# A minibinder for the glucose-subfamily PTS IIA component of Solobacterium

The target was the IIA component of a glucose-subfamily PTS system from Solobacterium.

Target sequence: MFLFHKKSMIYSPCDGTFKPLSEVKDEVFSKELMGKGFAVVPINGDIHSPVDGKVTMVFPTKHAIGITDRNNIEYILHIGIDTVQLKGAGFNVCVQEGDSVKAGDLLVNCDLAILKQAGYQTDVLVIVTNHKDVRIKQAGNLKVKEEIAYCENI

Starting minibinder: SKEELRRAFKKLLQNLLQHPKDKLKEYKAKGNGKHPELIDAMLDTIKKTEELIEVVENGEGTVRGQVISALNLYDAVSTIRVEFRKKQAEDAQ

Folding the sequences together gives this model.
């Protein structure tokens, strides 16, 4: 009898450069207090869904989006560091709570110049908030929809 | 399993709780009695995080509601930290 093996694949949310969470300039993320995951330092402001799932939350300040996949793994896509302080400036969200999304679907068009001019780090974080077995597959320079990580032992 | 996911999230919240507690100690030491509103805001954030841990422990609420609450608490700590650094820079000029 074949058992179904559950994996939750995680793709790059943007074109950019992989950064392990340990290198993120924020103690909460770098100590993995919000969960395991990774960052990508973007080269442009088009931020895409890293997973197939359903949008469970768009924060009022638009700097973060919550997504749940079919395995009930919860993800936070967090754009930049301390960017809640922008109060939505520079974030143009293309989705709403309840939308179904595929990996690579555009979620947010972010004006990186606004973030940089205000002095914020632009790291795009993919945080898995309710699962511990997150494996990184690759690093370096990334394109949208490249397989970066996966959750196993679901 | 649903229970394994709940346990992972509870552990995440417990780890999250330690960070604002550590920052509270740091801010009390460095603030020298200044900026009590930031101390009060951090205490409120700690209390709300403890309440969320209780909700998760009791199996109450939804996963979505718990994730929303956790990020709101992180953002509250972020806001307080940014404001504290700003006021320390002003005090040092």

All structures described here, and the effect of every change on binding, were computed rather than measured.

## Helix 3 and the target's aspartates

The first design carried R81Y. In the starting binder, R81 on helix 3 formed salt bridges with the target's D26 and D82. As far as predicted binding went, the change was detrimental, and the starting sequence remained the current lead. The variant could not be placed on the target with confidence. Tyrosine has no positive charge, so it probably left the two carboxylates without the partner that arginine had supplied.

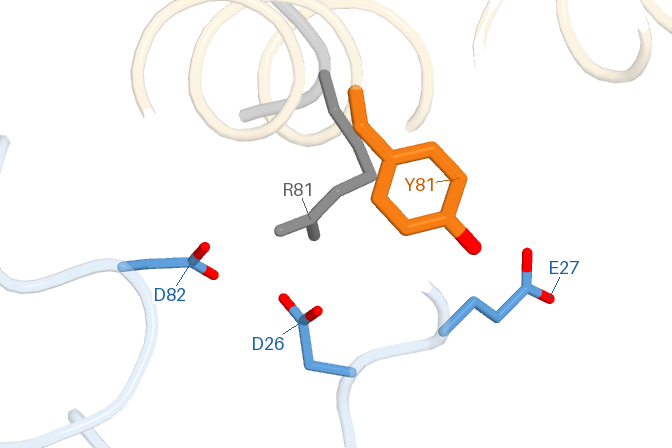
R81Y is shown near the target's D26, E27 and D82, with the old side chain in gray, the new one in orange and target residues in blue. In every panel, a dashed line is a polar contact in that particular model; some don't hold up in repeat predictions, and the text doesn't count them.

The next design made the change Y74A on the same helix. Y74 had donated a hydrogen bond to the target's D26 and lain against D26, V28 and F29. The computed verdict was destabilizing for binding, and tyrosine was kept. No reliable arrangement of the complex emerged. Alanine removes both the ring that covered a hydrophobic patch and the hydroxyl that reached the acid beside it, and either loss could have mattered.

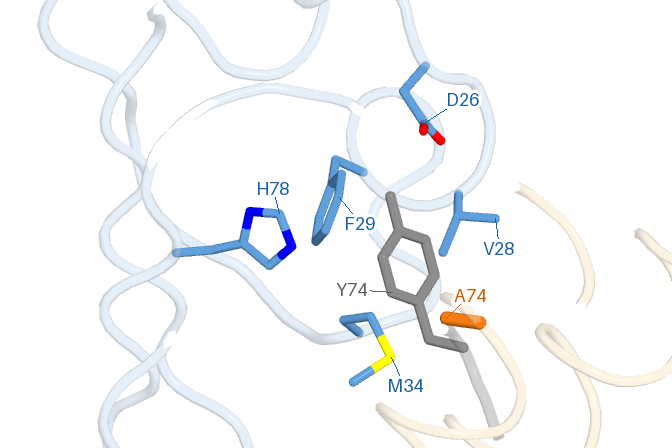
Y74A is shown with the target's D26, V28, F29, M34 and H78.

## Helix 1 and the target's L33–G35 loop

On helix 1, L12S replaced a leucine that rested on the target's L33 and M34. The change was predicted to spare affinity, and the current lead stayed as it was. Serine only grazed L33. Since so much hydrophobic surface could go at no evident cost, the leucine had probably contributed little.

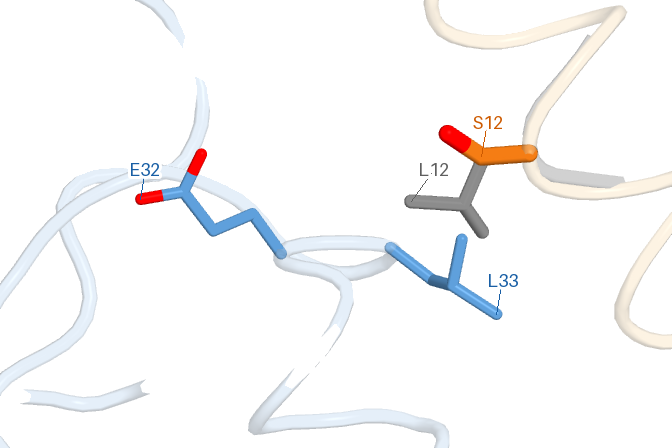
L12S is shown beside the target's E32 and L33, with the old binder laid onto the new pose.

Another change was made at that position, L12Y, again removing the leucine that touched the target's L33 and M34. The predicted outcome was a decline in binding, and it was not adopted. The model found no convincing pose for this variant. A broad, rigid ring may have been hard to fit against the loop.

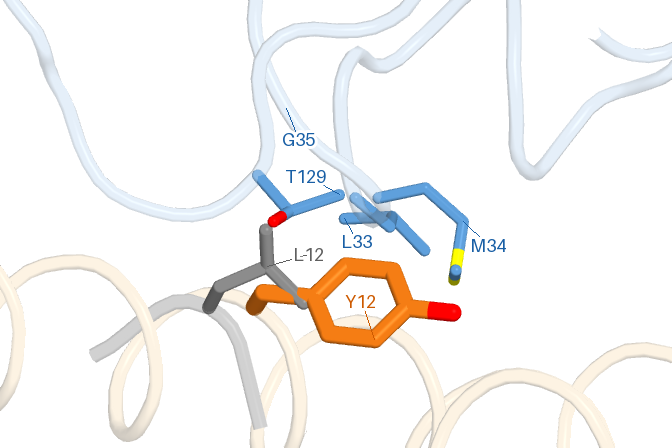
L12Y is shown with the target's L33, M34, G35 and T129, the variant laid onto the earlier design's pose.

L12R then put arginine in place of the same leucine and its contacts with the target's L33 and M34. Versus the current lead, this design was predicted to bind far better, and it became the new lead. R12 lay along the target's L33 and G35 and hydrogen-bonded to the backbone of T129. Arginine combines a flexible hydrocarbon stem with a tip rich in hydrogen-bond donors. It could apparently pack on one loop while engaging the main chain of another, a pairing that leucine cannot offer.

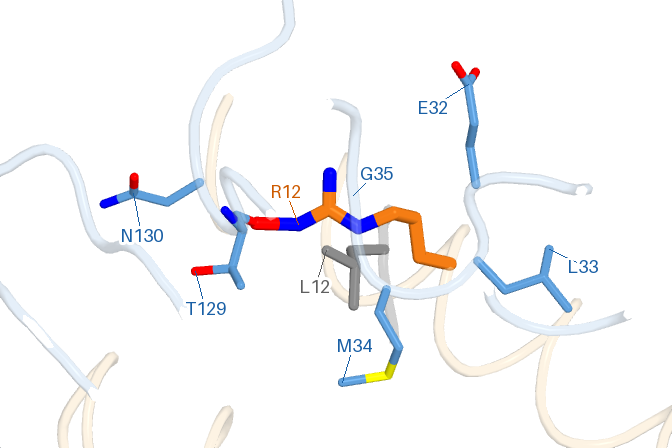
L12R is shown among the target's E32, L33, M34, G35, T129 and N130.

With R12 in place, H19F altered a helix 1 histidine that touched the target's E27 and V28. Against the current lead, predicted binding was far weaker, so histidine stayed. F19 kept V28 but lost E27. Helix 1 picked up contacts with the target's H131, M34 and L33, while on helix 3 the binder's V67 left the target's I76 and T129, and its A70 left M34. A polar imidazole probably suited the neighborhood of a glutamate better than a phenyl ring did, and the loosening along helix 3 may have added to the cost.

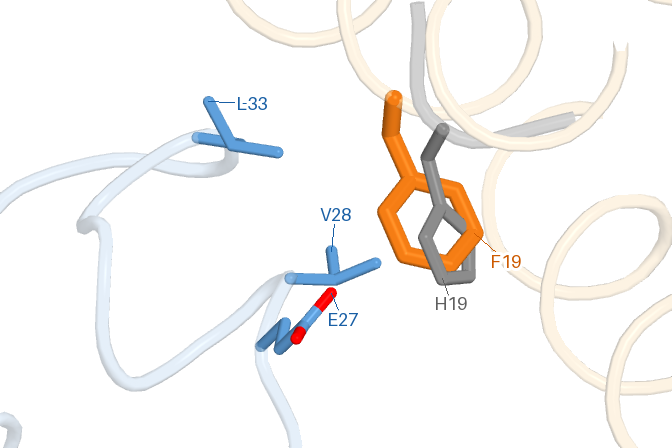
H19F is shown next to the target's E27, V28 and L33.

## Helix 3 at the target's D82

S78L changed a binder serine that hydrogen-bonded to the target's D82. As far as predicted binding went, it was strongly detrimental and was set aside. The complex had no dependable pose from which to read contacts. Leucine cannot make the serine's hydrogen bond, and it would press a larger, nonpolar group against a carboxylate, so both size and polarity may have counted against it.

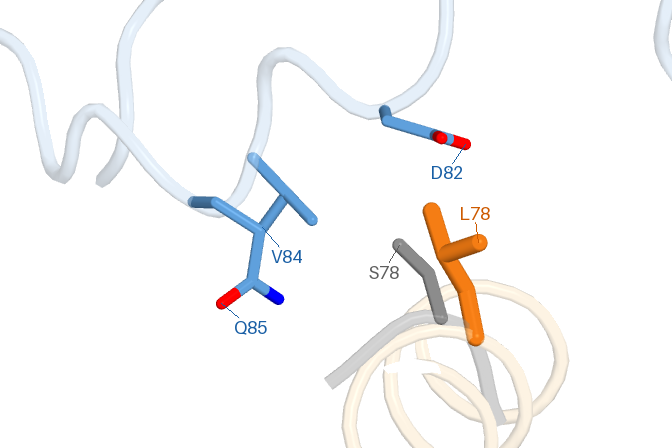
S78L is shown with the target's D82, V84 and Q85.

## Binder positions 12 and 16

R12T replaced the arginine that lay on the target's L33 and G35 and bonded to the T129 backbone. The computed verdict was destabilizing for binding, and arginine was retained. Threonine still made the T129 bond, but it touched M34 instead of L33 and G35. The binder's L5, A8 and F9 gained contacts, while its L16, V67 and A70 lost some. The pattern suggested that the binder had settled differently around the shorter side chain, and that a bond to T129 was not enough by itself.

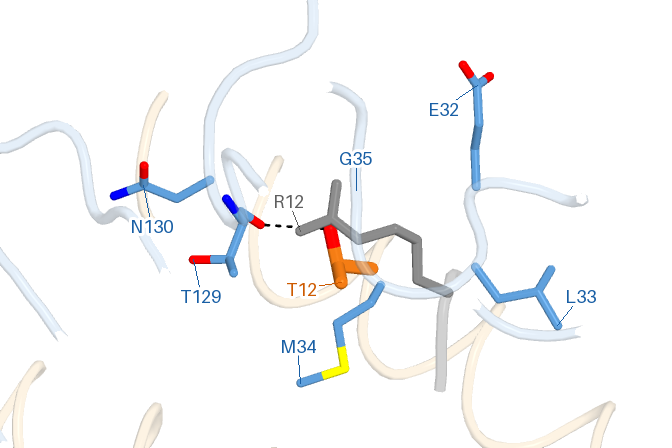
R12T is shown among the target's E32, L33, M34, G35, T129 and N130.

One helical turn away, L16V shortened a leucine that touched the target's V28 in the current lead. The change was predicted to compromise affinity and was not carried forward. V16 met the target's L33 instead, and the binder's R12 gained a contact with M34. Valine may have had too little reach for this hydrophobic patch, and its β-branched side chain is also less favorable in a helix.

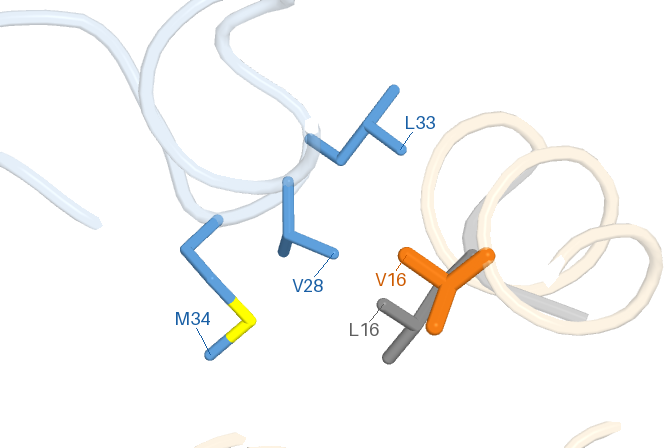
L16V is shown facing the target's V28, L33 and M34.

The same leucine, with its contact to the target's V28, underwent a different change in L16Y. The predicted outcome for binding was essentially no change, so the current lead kept leucine. Y16 reached both V28 and L33, while the target's M34 gained the binder's R12 as a neighbor and lost A70. The position evidently had room for a ring, though the wider contact brought no clear benefit.

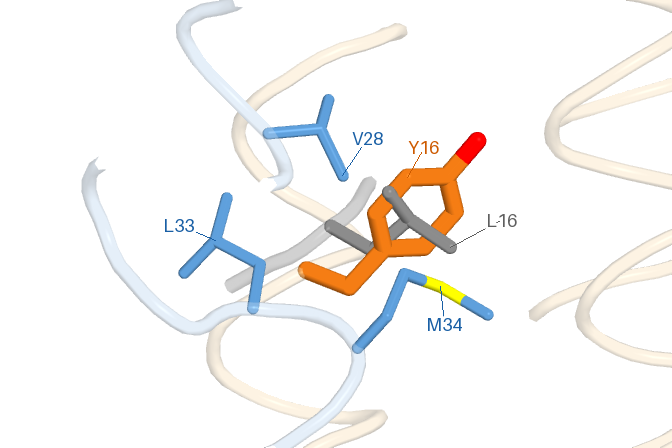
L16Y is shown facing the target's V28, L33 and M34.

R12K exchanged one basic residue for another, at the arginine that spanned the target's L33, G35 and T129. Versus the current lead, the design was predicted to bind worse, and R12 stayed. Lysine preserved the bond to the T129 backbone but not the packing on L33 and G35. New contacts from the binder's N15 to L33 and from its T79 to Q85 did not compensate. Positive charge therefore seemed insufficient. Lysine and threonine had both lost the same packing, which pointed to arginine's reach and its flat guanidinium group as the useful features.

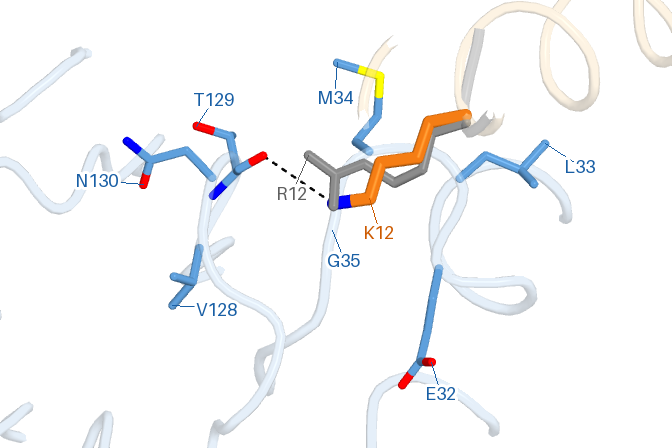
R12K is shown with the target's E32, L33, M34, G35, V128, T129 and N130.

## Helix 3 near the target's F59, and helix 2

N72F changed a helix 3 asparagine that only brushed the target's F59. Against the current lead, predicted binding was stronger, and this design took over, carrying both R12 and F72. The new ring sat on the target's M57, F59 and P60. The binder's R64 also formed a salt bridge with the target's E74, and its N15 touched L33, although its V67 lost I76. Methionine, phenylalanine and proline make a good nonpolar bed for an aromatic ring, and covering a surface that asparagine had hardly used was the likely source of the gain.

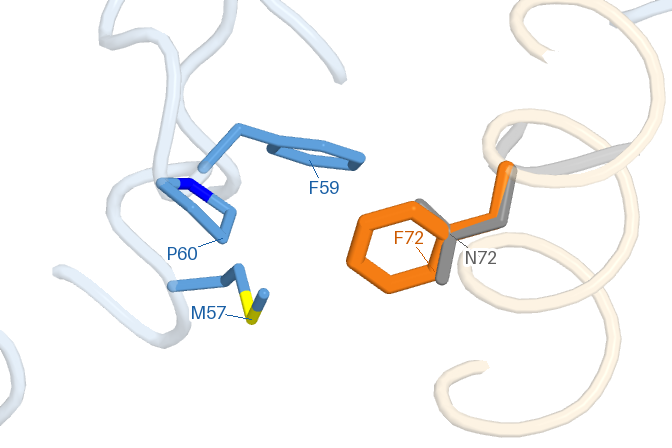
N72F is shown against the target's M57, F59 and P60.

On helix 2, E57D shortened a binder glutamate that had no lasting contact with the target. As far as predicted binding went, it was neutral, and the current lead kept E57. Aspartate made no steady contact either, and the target's M34 merely traded the binder's L71 for L16. Little effect would be expected from a change that preserved charge away from the interface.

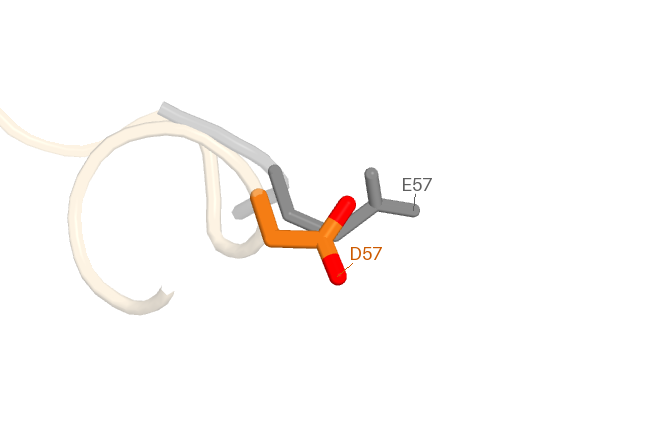
E57D is shown on the binder, with no target residue close enough to be drawn.

On helix 3, D75T replaced an aspartate that hydrogen-bonded to the target's H63 and lay against V84. The computed verdict was strongly destabilizing for binding, and aspartate was kept. Threonine held on to V84 but lost H63. The binder's R64 also gave up its salt bridge with the target's E74, and its N15 left L33, while its L5 and A8 made new contacts. A carboxylate is a good partner for a histidine ring, and the shorter, uncharged threonine apparently could not stand in for it.

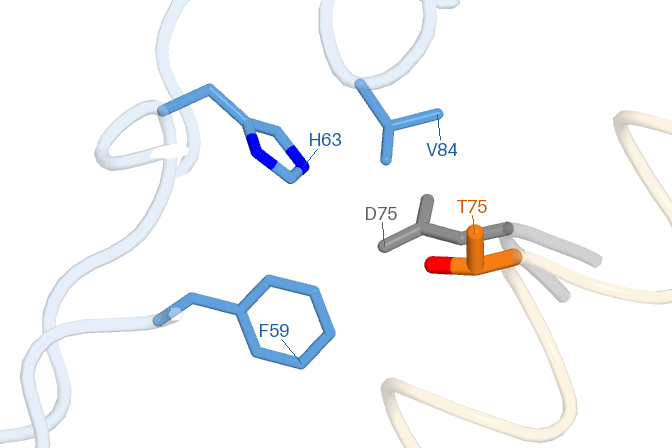
D75T is shown with the target's F59, H63 and V84.

I39D put a charge on helix 2, in place of an isoleucine that made no steady contact with the target. The change was predicted to boost affinity, and the design became the current lead. D39 did not settle against the target either. The differences lay on helix 1, where F9 gained the target's N130 and H131, R12 registered a contact with G35, and N15 left L33. An indirect effect on how the helices sat was possible, but the contacts did not explain the gain.

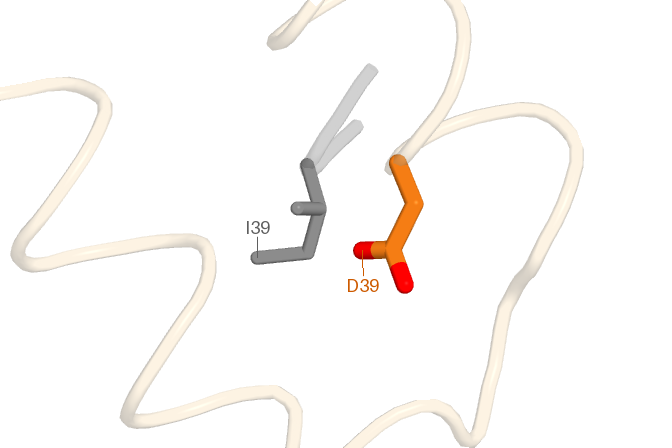
I39D is shown on the binder, with no target residue near enough to appear.

## The interface as a whole

The best design overall carried L12R, I39D and N72F. It was predicted to bind far better than the starting minibinder, and its interface was modelled with confidence.

Final sequence: SKEELRRAFKKRLQNLLQHPKDKLKEYKAKGNGKHPELDDAMLDTIKKTEELIEVVENGEGTVRGQVISALFLYDAVSTIRVEFRKKQAEDAQ

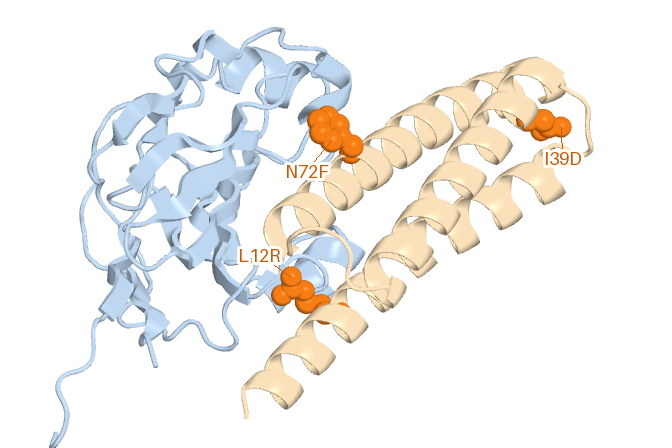
The whole final complex is shown with the target in pale blue, the binder in pale orange and the side chains that differ from the start as orange spheres.

The predictions favored a binder that laid helices 1 and 3 across the target's hydrophobic patches and matched the polar groups around them. On helix 1, position 12 did best with arginine, which in the final model packed on the target's L33 and G35 and hydrogen-bonded to the backbones of L33, M34 and T129. Position 16 accepted leucine or tyrosine, and position 19 preferred histidine near the target's V28. On helix 3, the predictions favored phenylalanine at 72 over the target's M57, F59 and P60, and tyrosine at 74 against D26, V28 and F29. They also favored aspartate at 75 for the target's H63, and a small hydroxyl at 78 and a positive charge at 81 for its D82. Away from the interface, aspartate was preferred to isoleucine at 39, for reasons that remained unclear.

The predictions disfavored any of the tested substitutes for arginine at 12, and smaller side chains at 16, 74 and 75. They also warned against trading the binder's polar H19, S78 or R81 for less polar groups beside the target's acids. Added hydrophobic bulk helped only where it met a nonpolar surface that the binder had left largely uncovered.